# A minibinder for a Prevotellaceae DUF3791 domain

A phenylalanine stands out at this site on the DUF3791 domain-containing protein from Prevotellaceae, set among hydrophobic and charged helical residues near a short glycine-methionine-proline loop. All structures here are modeled, and all effects on binding are estimates that no experiment has tested.

Target: MDKIRYINMCITQFGKAFGMPSDMSFNYLKEHKALDFIDECYAAEHLLSLDDAIHDMLIISRRNGGTI

Starting binder: SKEDRKKLRKILKEEYKDIPNEKVRRKLVRVAVKGFLEMIKYFDFDIEDFLANAPVPAANYLDDYLPYLEAEEEDEDEEEEEEEEEEEEEEEA

The predicted pose of the binder on its target:
């Protein structure tokens, strides 16, 4: 899967899981370093299930000040 | 950049042209352009590569945003209606 399509899917599906539109999801993940994580760990993360990737992004966000 | 913004806007206006509600269509284009530019900048994506993949992200934005846009008030739509006079400054400069 193309990295662009994967990252967009992660952002969109994270938003769906937690009830926010994609722009809010992007800003939330960016503010709490989850986008840095998914970008840097793309090689491993894109091989996981989407649910696992979303969970990882949630964990990283919470470690970095995220409230959800 | 501003050049990238214009390219994205044109492509996204084409992708969303079949949306019947003009308010929803304009809002979606605005939101998607902003979001895609931020993604391109943040991840340092190649703009041409992103544009080649734009139909998939555009469809995902539509699925995400449609419920929110339909639920929103119409208070913010009046600021977008002057957008069509853009043809006046196209290439003269």
């Amino acid at each position: 899967m193309d990295k662009i399509r994967y990252i967009n899917m992660c952002i969109t599906q994270f938003g769906k899981a937690f009830g926010m539109p994609s722009d809010m999801s992007f800003n939330y993940l960016k503010e709490h370093k989850a986008l840095d994580f998914i970008d840097e760990c793309y090689a491993a993360e894109h091989l996981l299930s989407l649910d696992d990737a979303i969970h990882d992004m949630l964990i990283i966000s919470r470690r970095n000040g995220g409230t959800i | 950049s501003k050049e990238d913004r214009k390219k994205l806007r044109k492509i996204l206006k084409e992708e969303y042209k079949d949306i019947p509600n003009e308010k929803v269509r304009r809002k979606l284009v605005r939101v998607a352009v902003k979001g895609f530019l931020e993604m391109i900048k943040y991840f340092d994506f190649d703009i041409e590569d992103f544009l080649a993949n734009a139909p998939v992200p555009a469809a995902n934005y539509l699925d995400d945003y449609l419920p929110y846009l339909e639920a929103e008030e119409e208070d913010e739509d009046e600021e977008e209606e002057e957008e069509e006079e853009e043809e006046e400054e196209e290439e003269e400069a």

The binder's second helix covers target Phe26, Ile11 and Leu35, while its third runs from target Ile4 and Arg5, past Asn8, to the loop at Gly19, Met20 and Pro21. Each candidate is built on the best design so far, the incumbent, and compared with it.

## The target loop and the aromatic patch

The first candidate changes binder glutamate 38 to lysine, tyrosine 65 to lysine and tyrosine 68 to glutamate. On this prediction, binding would be far weaker. No reliable pose emerges. Glu38 normally rests against target Phe26, Tyr65 hydrogen-bonds to target Asp23, and Tyr68 covers the loop. Losing both rings and reversing a charge could each do harm.

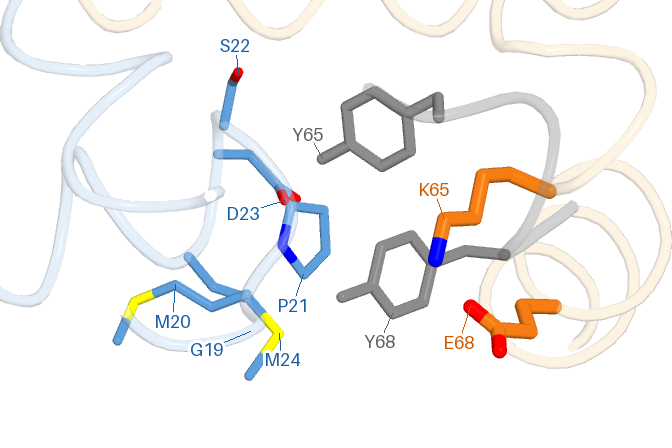
Binder tyrosine 65 to lysine and tyrosine 68 to glutamate, overlaid on the incumbent's pose near target Gly19 through Met24, with old side chains gray, new ones orange and target residues blue. In every panel, a dashed line is a polar contact in that particular model; the text goes by what most predictions agree on, which may be fewer bonds.

With tyrosine 68 to histidine alone, the binder plausibly binds about the same in the model. The smaller ring keeps target Pro21 but gives up Met20 and the hydrogen bond to Gly19's backbone. A new bond from binder Asn53 to target Arg5 may compensate, although Tyr65 also loses its bond to the target backbone. The starting design remains the incumbent.

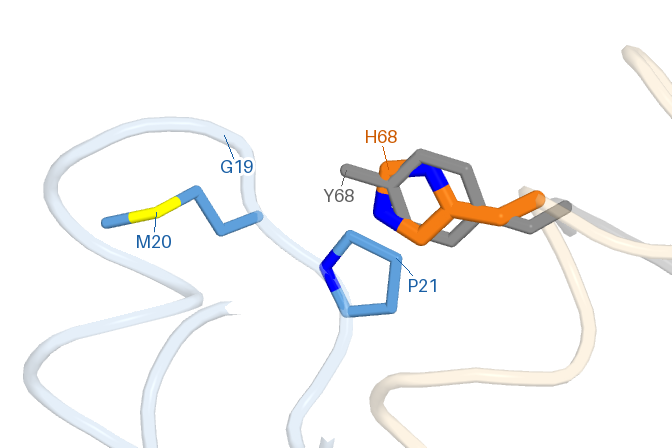
Binder tyrosine 68 to histidine beside target Gly19, Met20 and Pro21.

Next come tyrosine 42 to phenylalanine, phenylalanine 43 to aspartate and phenylalanine 45 to valine. Modeling suggests a large loss of affinity, and the binder cannot be placed with confidence. The set removes the hydroxyl that bonds to target Asp36, shrinks the cover over Ile4 and Ile7, and puts an acid where Phe43 meets target Leu35 and Asp39. That acid looks unsuitable, but its effect is not isolated.

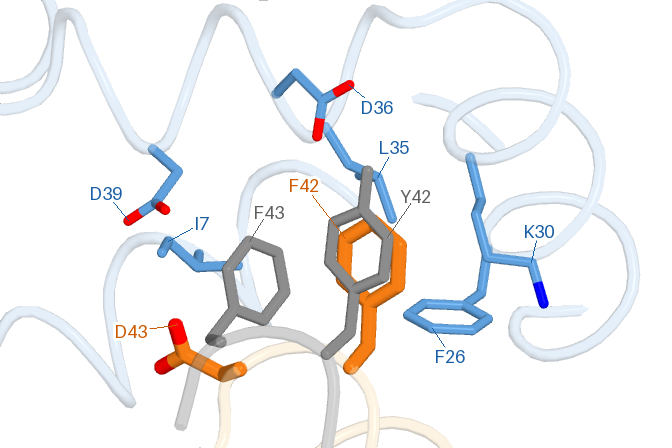
Binder phenylalanine 43 to aspartate and tyrosine 42 to phenylalanine, overlaid near target Ile7, Phe26, Lys30, Leu35, Asp36 and Asp39.

## Along both binding helices

It would seem that asparagine 53 to glutamate, aspartate 64 to glutamine and tyrosine 65 to methionine together leave predicted affinity higher. Glu53 adds a salt bridge to target Arg5. Gln64 gives up hydrogen bonds to target Ser22 and lies against Thr12 and Lys16, while Met65 keeps Pro21 and Ser22 but releases Asp23. A like-charge approach between binder Asp49 and target Asp2 also disappears. Better charge pairing may outweigh the lost bonds. This candidate becomes the incumbent.

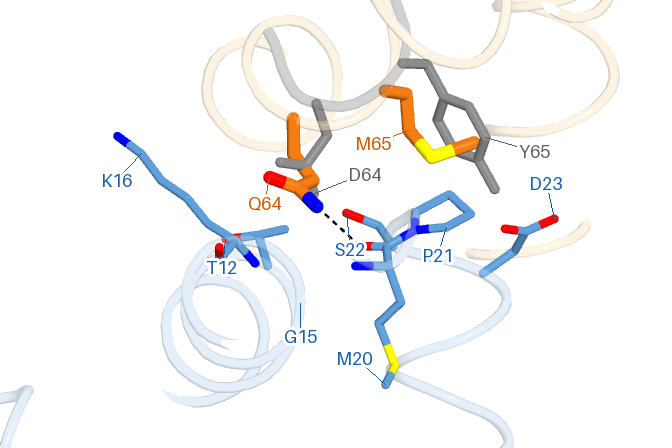
Binder aspartate 64 to glutamine and tyrosine 65 to methionine near target Thr12, Lys16, Pro21, Ser22 and Asp23.

Glutamate 38 to methionine, phenylalanine 45 to tyrosine and proline 57 to asparagine would, on this prediction, make binding much weaker. The model finds no dependable arrangement. In the incumbent, Glu38 forms a salt bridge with target Lys30, Phe45 contacts Lys3 and Ile4, and Pro57 sits against Asn8. Methionine cannot supply that bridge, which is one possible cause.

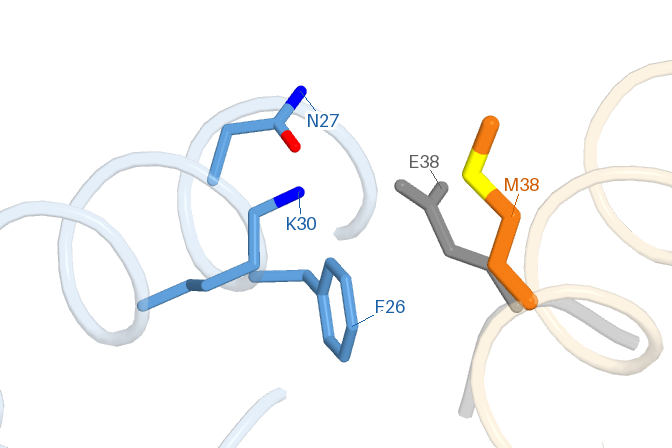
Binder glutamate 38 to methionine, overlaid near target Phe26, Asn27 and Lys30.

With alanine 32 to glutamine, the modeled binder plausibly binds far worse. Its placement becomes uncertain, although Ala32 has no consistent contact with the target. The contacts do not explain this; a longer side chain might disturb the binder's own fold.

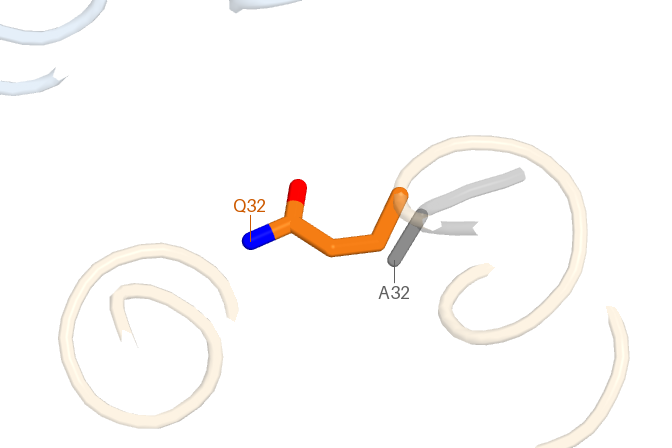
Binder alanine 32 to glutamine, overlaid on the incumbent's pose, with no target residue close enough to draw.

Upon glutamine 64 to lysine, modeling suggests that affinity falls sharply. No trustworthy complex forms. Gln64 lies against target Thr12 and Lys16, so the substitution probably brings positive charges together where a neutral amide fits.

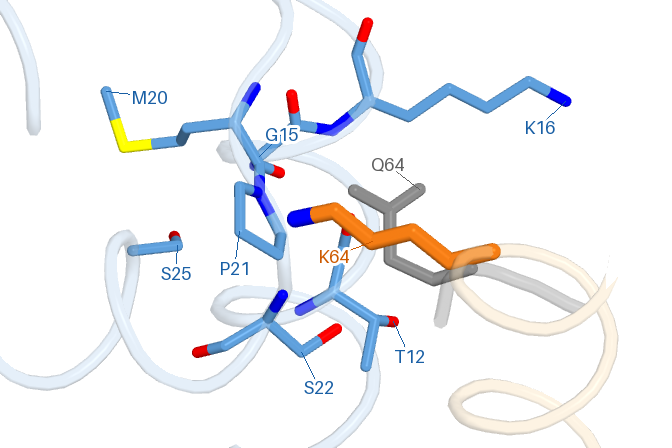
Binder glutamine 64 to lysine, overlaid near target Thr12, Gly15, Lys16 and Ser22.

Aspartate 49 to serine, proline 57 to asparagine and tyrosine 68 to aspartate would seem to leave predicted affinity much lower. Position 49 only grazes target Ile4 either way, and Asn57 still bonds to Asn8. Asp68 keeps just Pro21, losing the Met20 contact and the bonds to the Gly19 and Met20 backbone. The uncovered loop is the likeliest cost, though the substitutions are not separated.

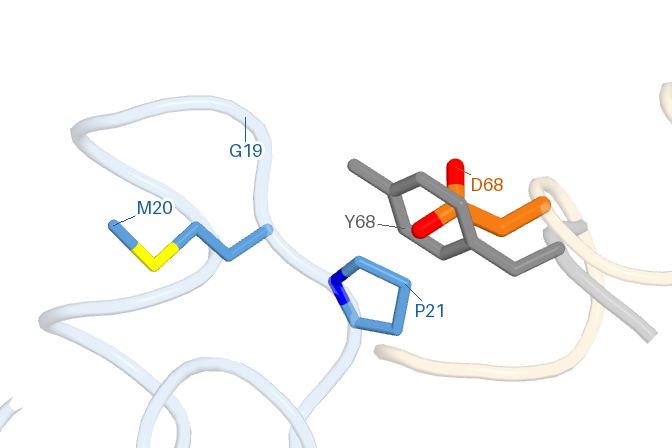
Binder tyrosine 68 to aspartate beside target Gly19, Met20 and Pro21.

On this prediction, glutamine 64 to tryptophan would make binding weaker. The indole leaves target Thr12 and spreads over Gly15, Lys16, Met20, Pro21 and Ser22, while binder Tyr68 loses its bond to Met20's backbone. The large ring may crowd the loop that Tyr68 holds, offsetting its wider coverage.

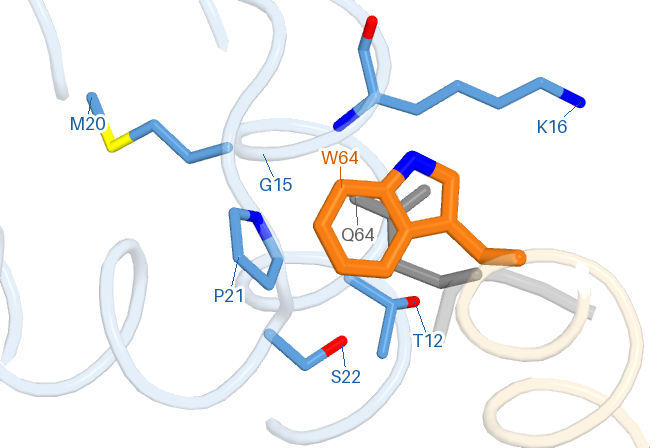
Binder glutamine 64 to tryptophan among target Thr12, Gly15, Lys16, Met20, Pro21 and Ser22.

With phenylalanine 43 to valine, phenylalanine 50 to tryptophan and glutamine 64 to serine, the binder is expected to bind far worse. Its pose is unresolved. Valine offers less surface to target Ile7 and Leu35, tryptophan adds bulk against Ile4, and serine may fall short of Lys16. Any of these could contribute.

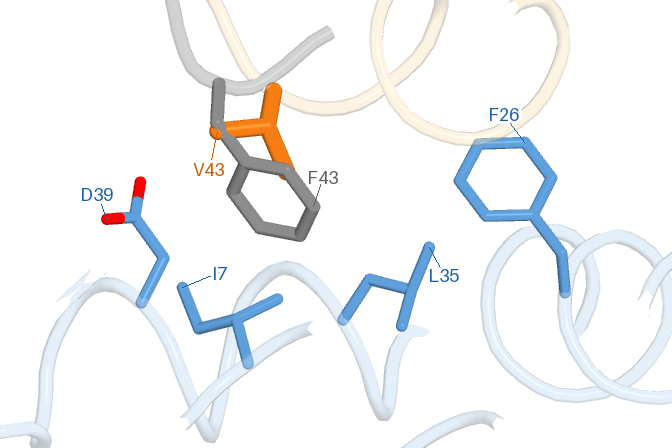
Binder phenylalanine 43 to valine, overlaid near target Ile7, Phe26, Leu35 and Asp39.

Upon glutamate 38 to leucine alone, modeling suggests a large drop in affinity. No convincing pose remains. Leucine might suit target Phe26, but it cannot pair with Lys30. Together with the lysine and methionine candidates, this suggests that the position needs its negative charge.

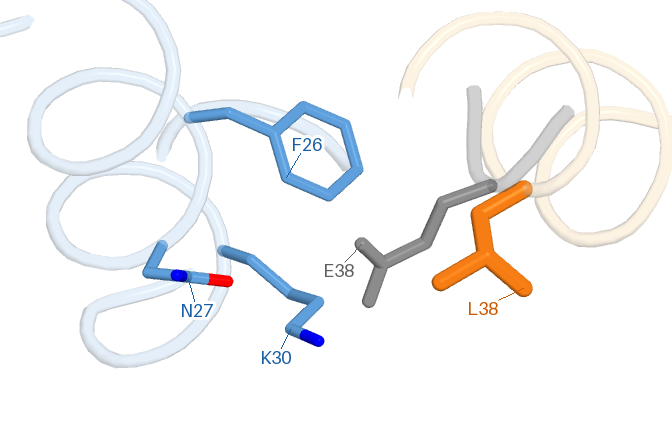
Binder glutamate 38 to leucine, overlaid near target Phe26, Asn27 and Lys30.

## The third helix, from target Arg5 to the loop

It would seem that glutamate 53 to serine, asparagine 60 to glutamate and methionine 65 to threonine leave computed affinity higher. Ser53 surrenders the salt bridge to target Arg5, and Thr65 only brushes Pro21 and Ser22. However, Glu60 hydrogen-bonds to target Asn8, which Asn60 hardly reaches, and binder Val31, Gln64 and Tyr68 gain contacts with Asp23, Gly15 and Gly19, respectively. The set may seat the helix better, and the Arg5 bridge appears dispensable. This is the new incumbent.

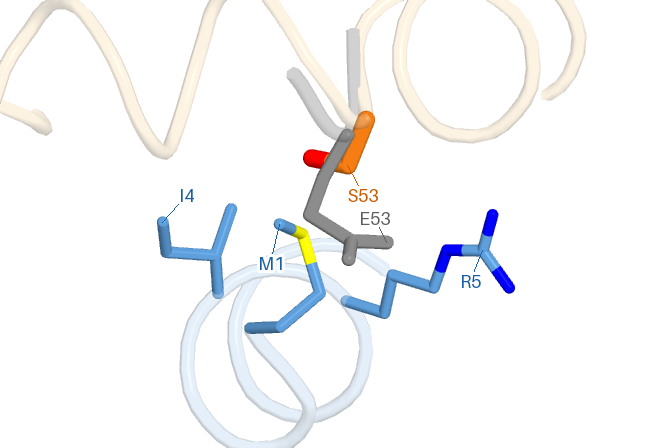
Binder glutamate 53 to serine near target Met1, Ile4 and Arg5.

Alanine 54 to lysine would, on this prediction, make binding far weaker. Ala54 has no lasting target contact, whereas lysine skims target Arg5 and the pose shifts. Binder Glu15 and Phe36 now reach Arg5, but Pro57 leaves Asn8 and Val31 leaves Asp23. Added bulk or charge repulsion may displace the binder.

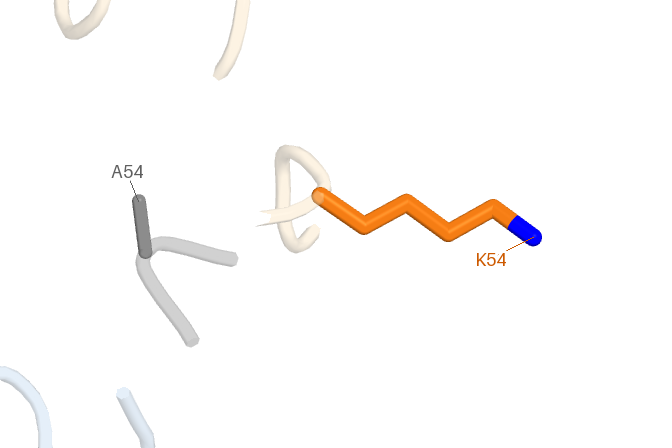
Binder alanine 54 to lysine, with the old binder laid onto the new pose and no target residue close enough to draw.

With proline 57 to leucine, tyrosine 61 to phenylalanine and tyrosine 68 to phenylalanine, the model has the binder plausibly binding worse. Leu57 touches target Arg5 and Asn8 but loses the backbone bond to Asn8. Phe61 keeps Ser22, and Phe68 still covers the loop without bonding to Met20's backbone. Those lost bonds may explain the decline, although binder Thr65 gains one to Ser22's backbone.

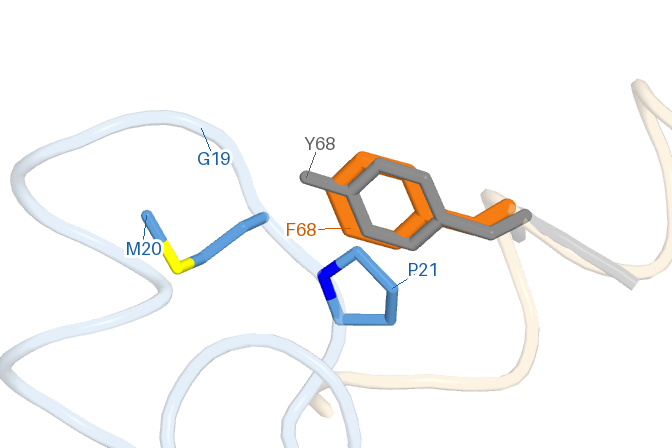
Binder tyrosine 68 to phenylalanine beside target Gly19, Met20 and Pro21.

Upon tyrosine 68 to valine alone, modeling suggests a steep loss of affinity. Valine reaches target Pro21 but neither Gly19 nor Met20. Histidine is tolerated with similarly sparse contacts in the starting design, so a polar ring may matter, or the later design may lean more on this position.

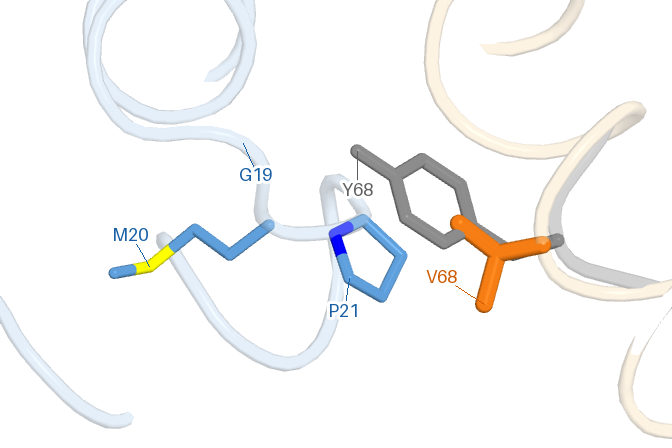
Binder tyrosine 68 to valine beside target Gly19, Met20 and Pro21.

Glutamate 60 to lysine would seem to leave predicted affinity far lower. The model no longer settles on a pose. Lysine cannot accept a hydrogen bond from target Asn8 as glutamate can, and it brings positive charge toward the helix carrying Arg5.

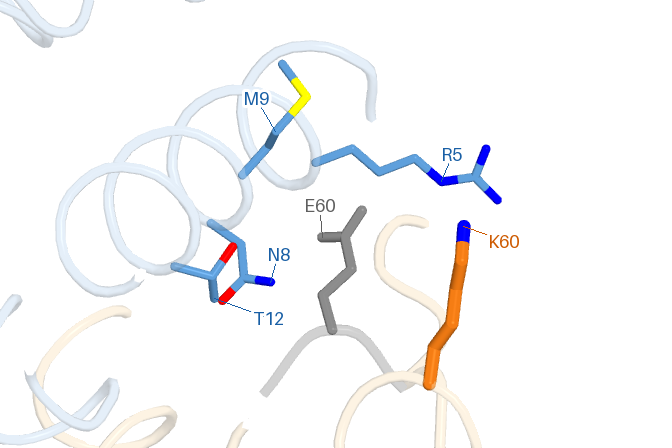
Binder glutamate 60 to lysine, overlaid near target Arg5, Asn8, Met9 and Thr12.

On this prediction, tyrosine 61 to tryptophan would make binding stronger. Tyr61 contacts only target Ser22, whereas the indole also reaches Asp23 and Phe26 and hydrogen-bonds to Asn8. Binder Met39 and Phe45 gain target Ile11 and Ile7, although Met39 leaves Asn8, Pro57 loses its bond there, and Gln64 leaves Thr12. Tryptophan appears to fill available space and link two target helices. The substitution is kept.

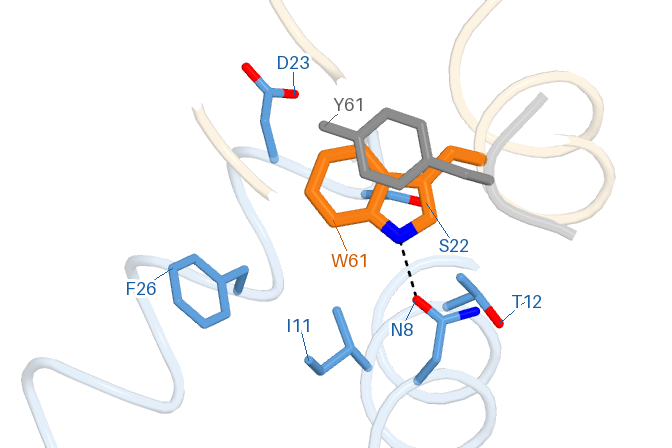
Binder tyrosine 61 to tryptophan among target Asn8, Ile11, Thr12, Ser22, Asp23 and Phe26.

## The assembled interface

That candidate is the overall best, carrying Ser53, Glu60, Trp61, Gln64 and Thr65. It has a confidently modeled interface and is predicted to bind far better than the starting design.

Final binder: SKEDRKKLRKILKEEYKDIPNEKVRRKLVRVAVKGFLEMIKYFDFDIEDFLASAPVPAAEWLDQTLPYLEAEEEDEDEEEEEEEEEEEEEEEA

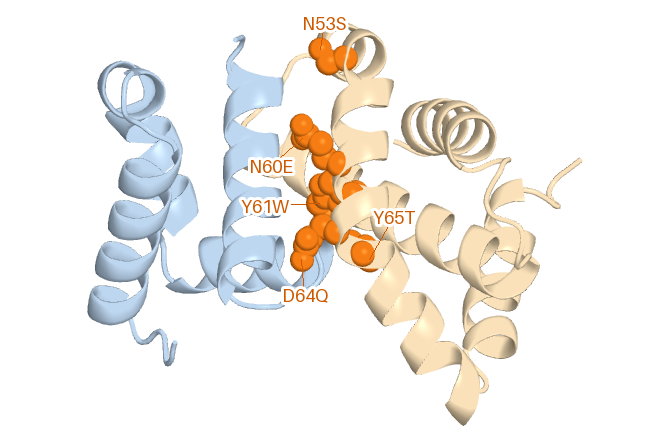
The final complex, with the target pale blue, the binder pale orange and side chains that differ from the start as orange spheres.

The predictions favor tryptophan at binder position 61, spanning target Asn8 and Phe26, with glutamate at 60 also bonding to Asn8. They favor glutamate at 38 against target Lys30, glutamine at 64 beside Lys16, and a polar ring at 68, where tyrosine both covers the loop and bonds to its backbone. Binder Met39, Tyr42, Phe43, Phe45 and Phe50 supply hydrophobic cover across target Ile4, Ile7, Ile11, Phe26 and Leu35, though none is tested alone. Small polar residues suffice at 53 and 65.

The predictions disfavor lysine at binder positions 54, 60 and 64, tryptophan at 64, loss of the acid at 38, and small side chains at 68. Alanines 32 and 54 appear best left small, even without steady target contacts.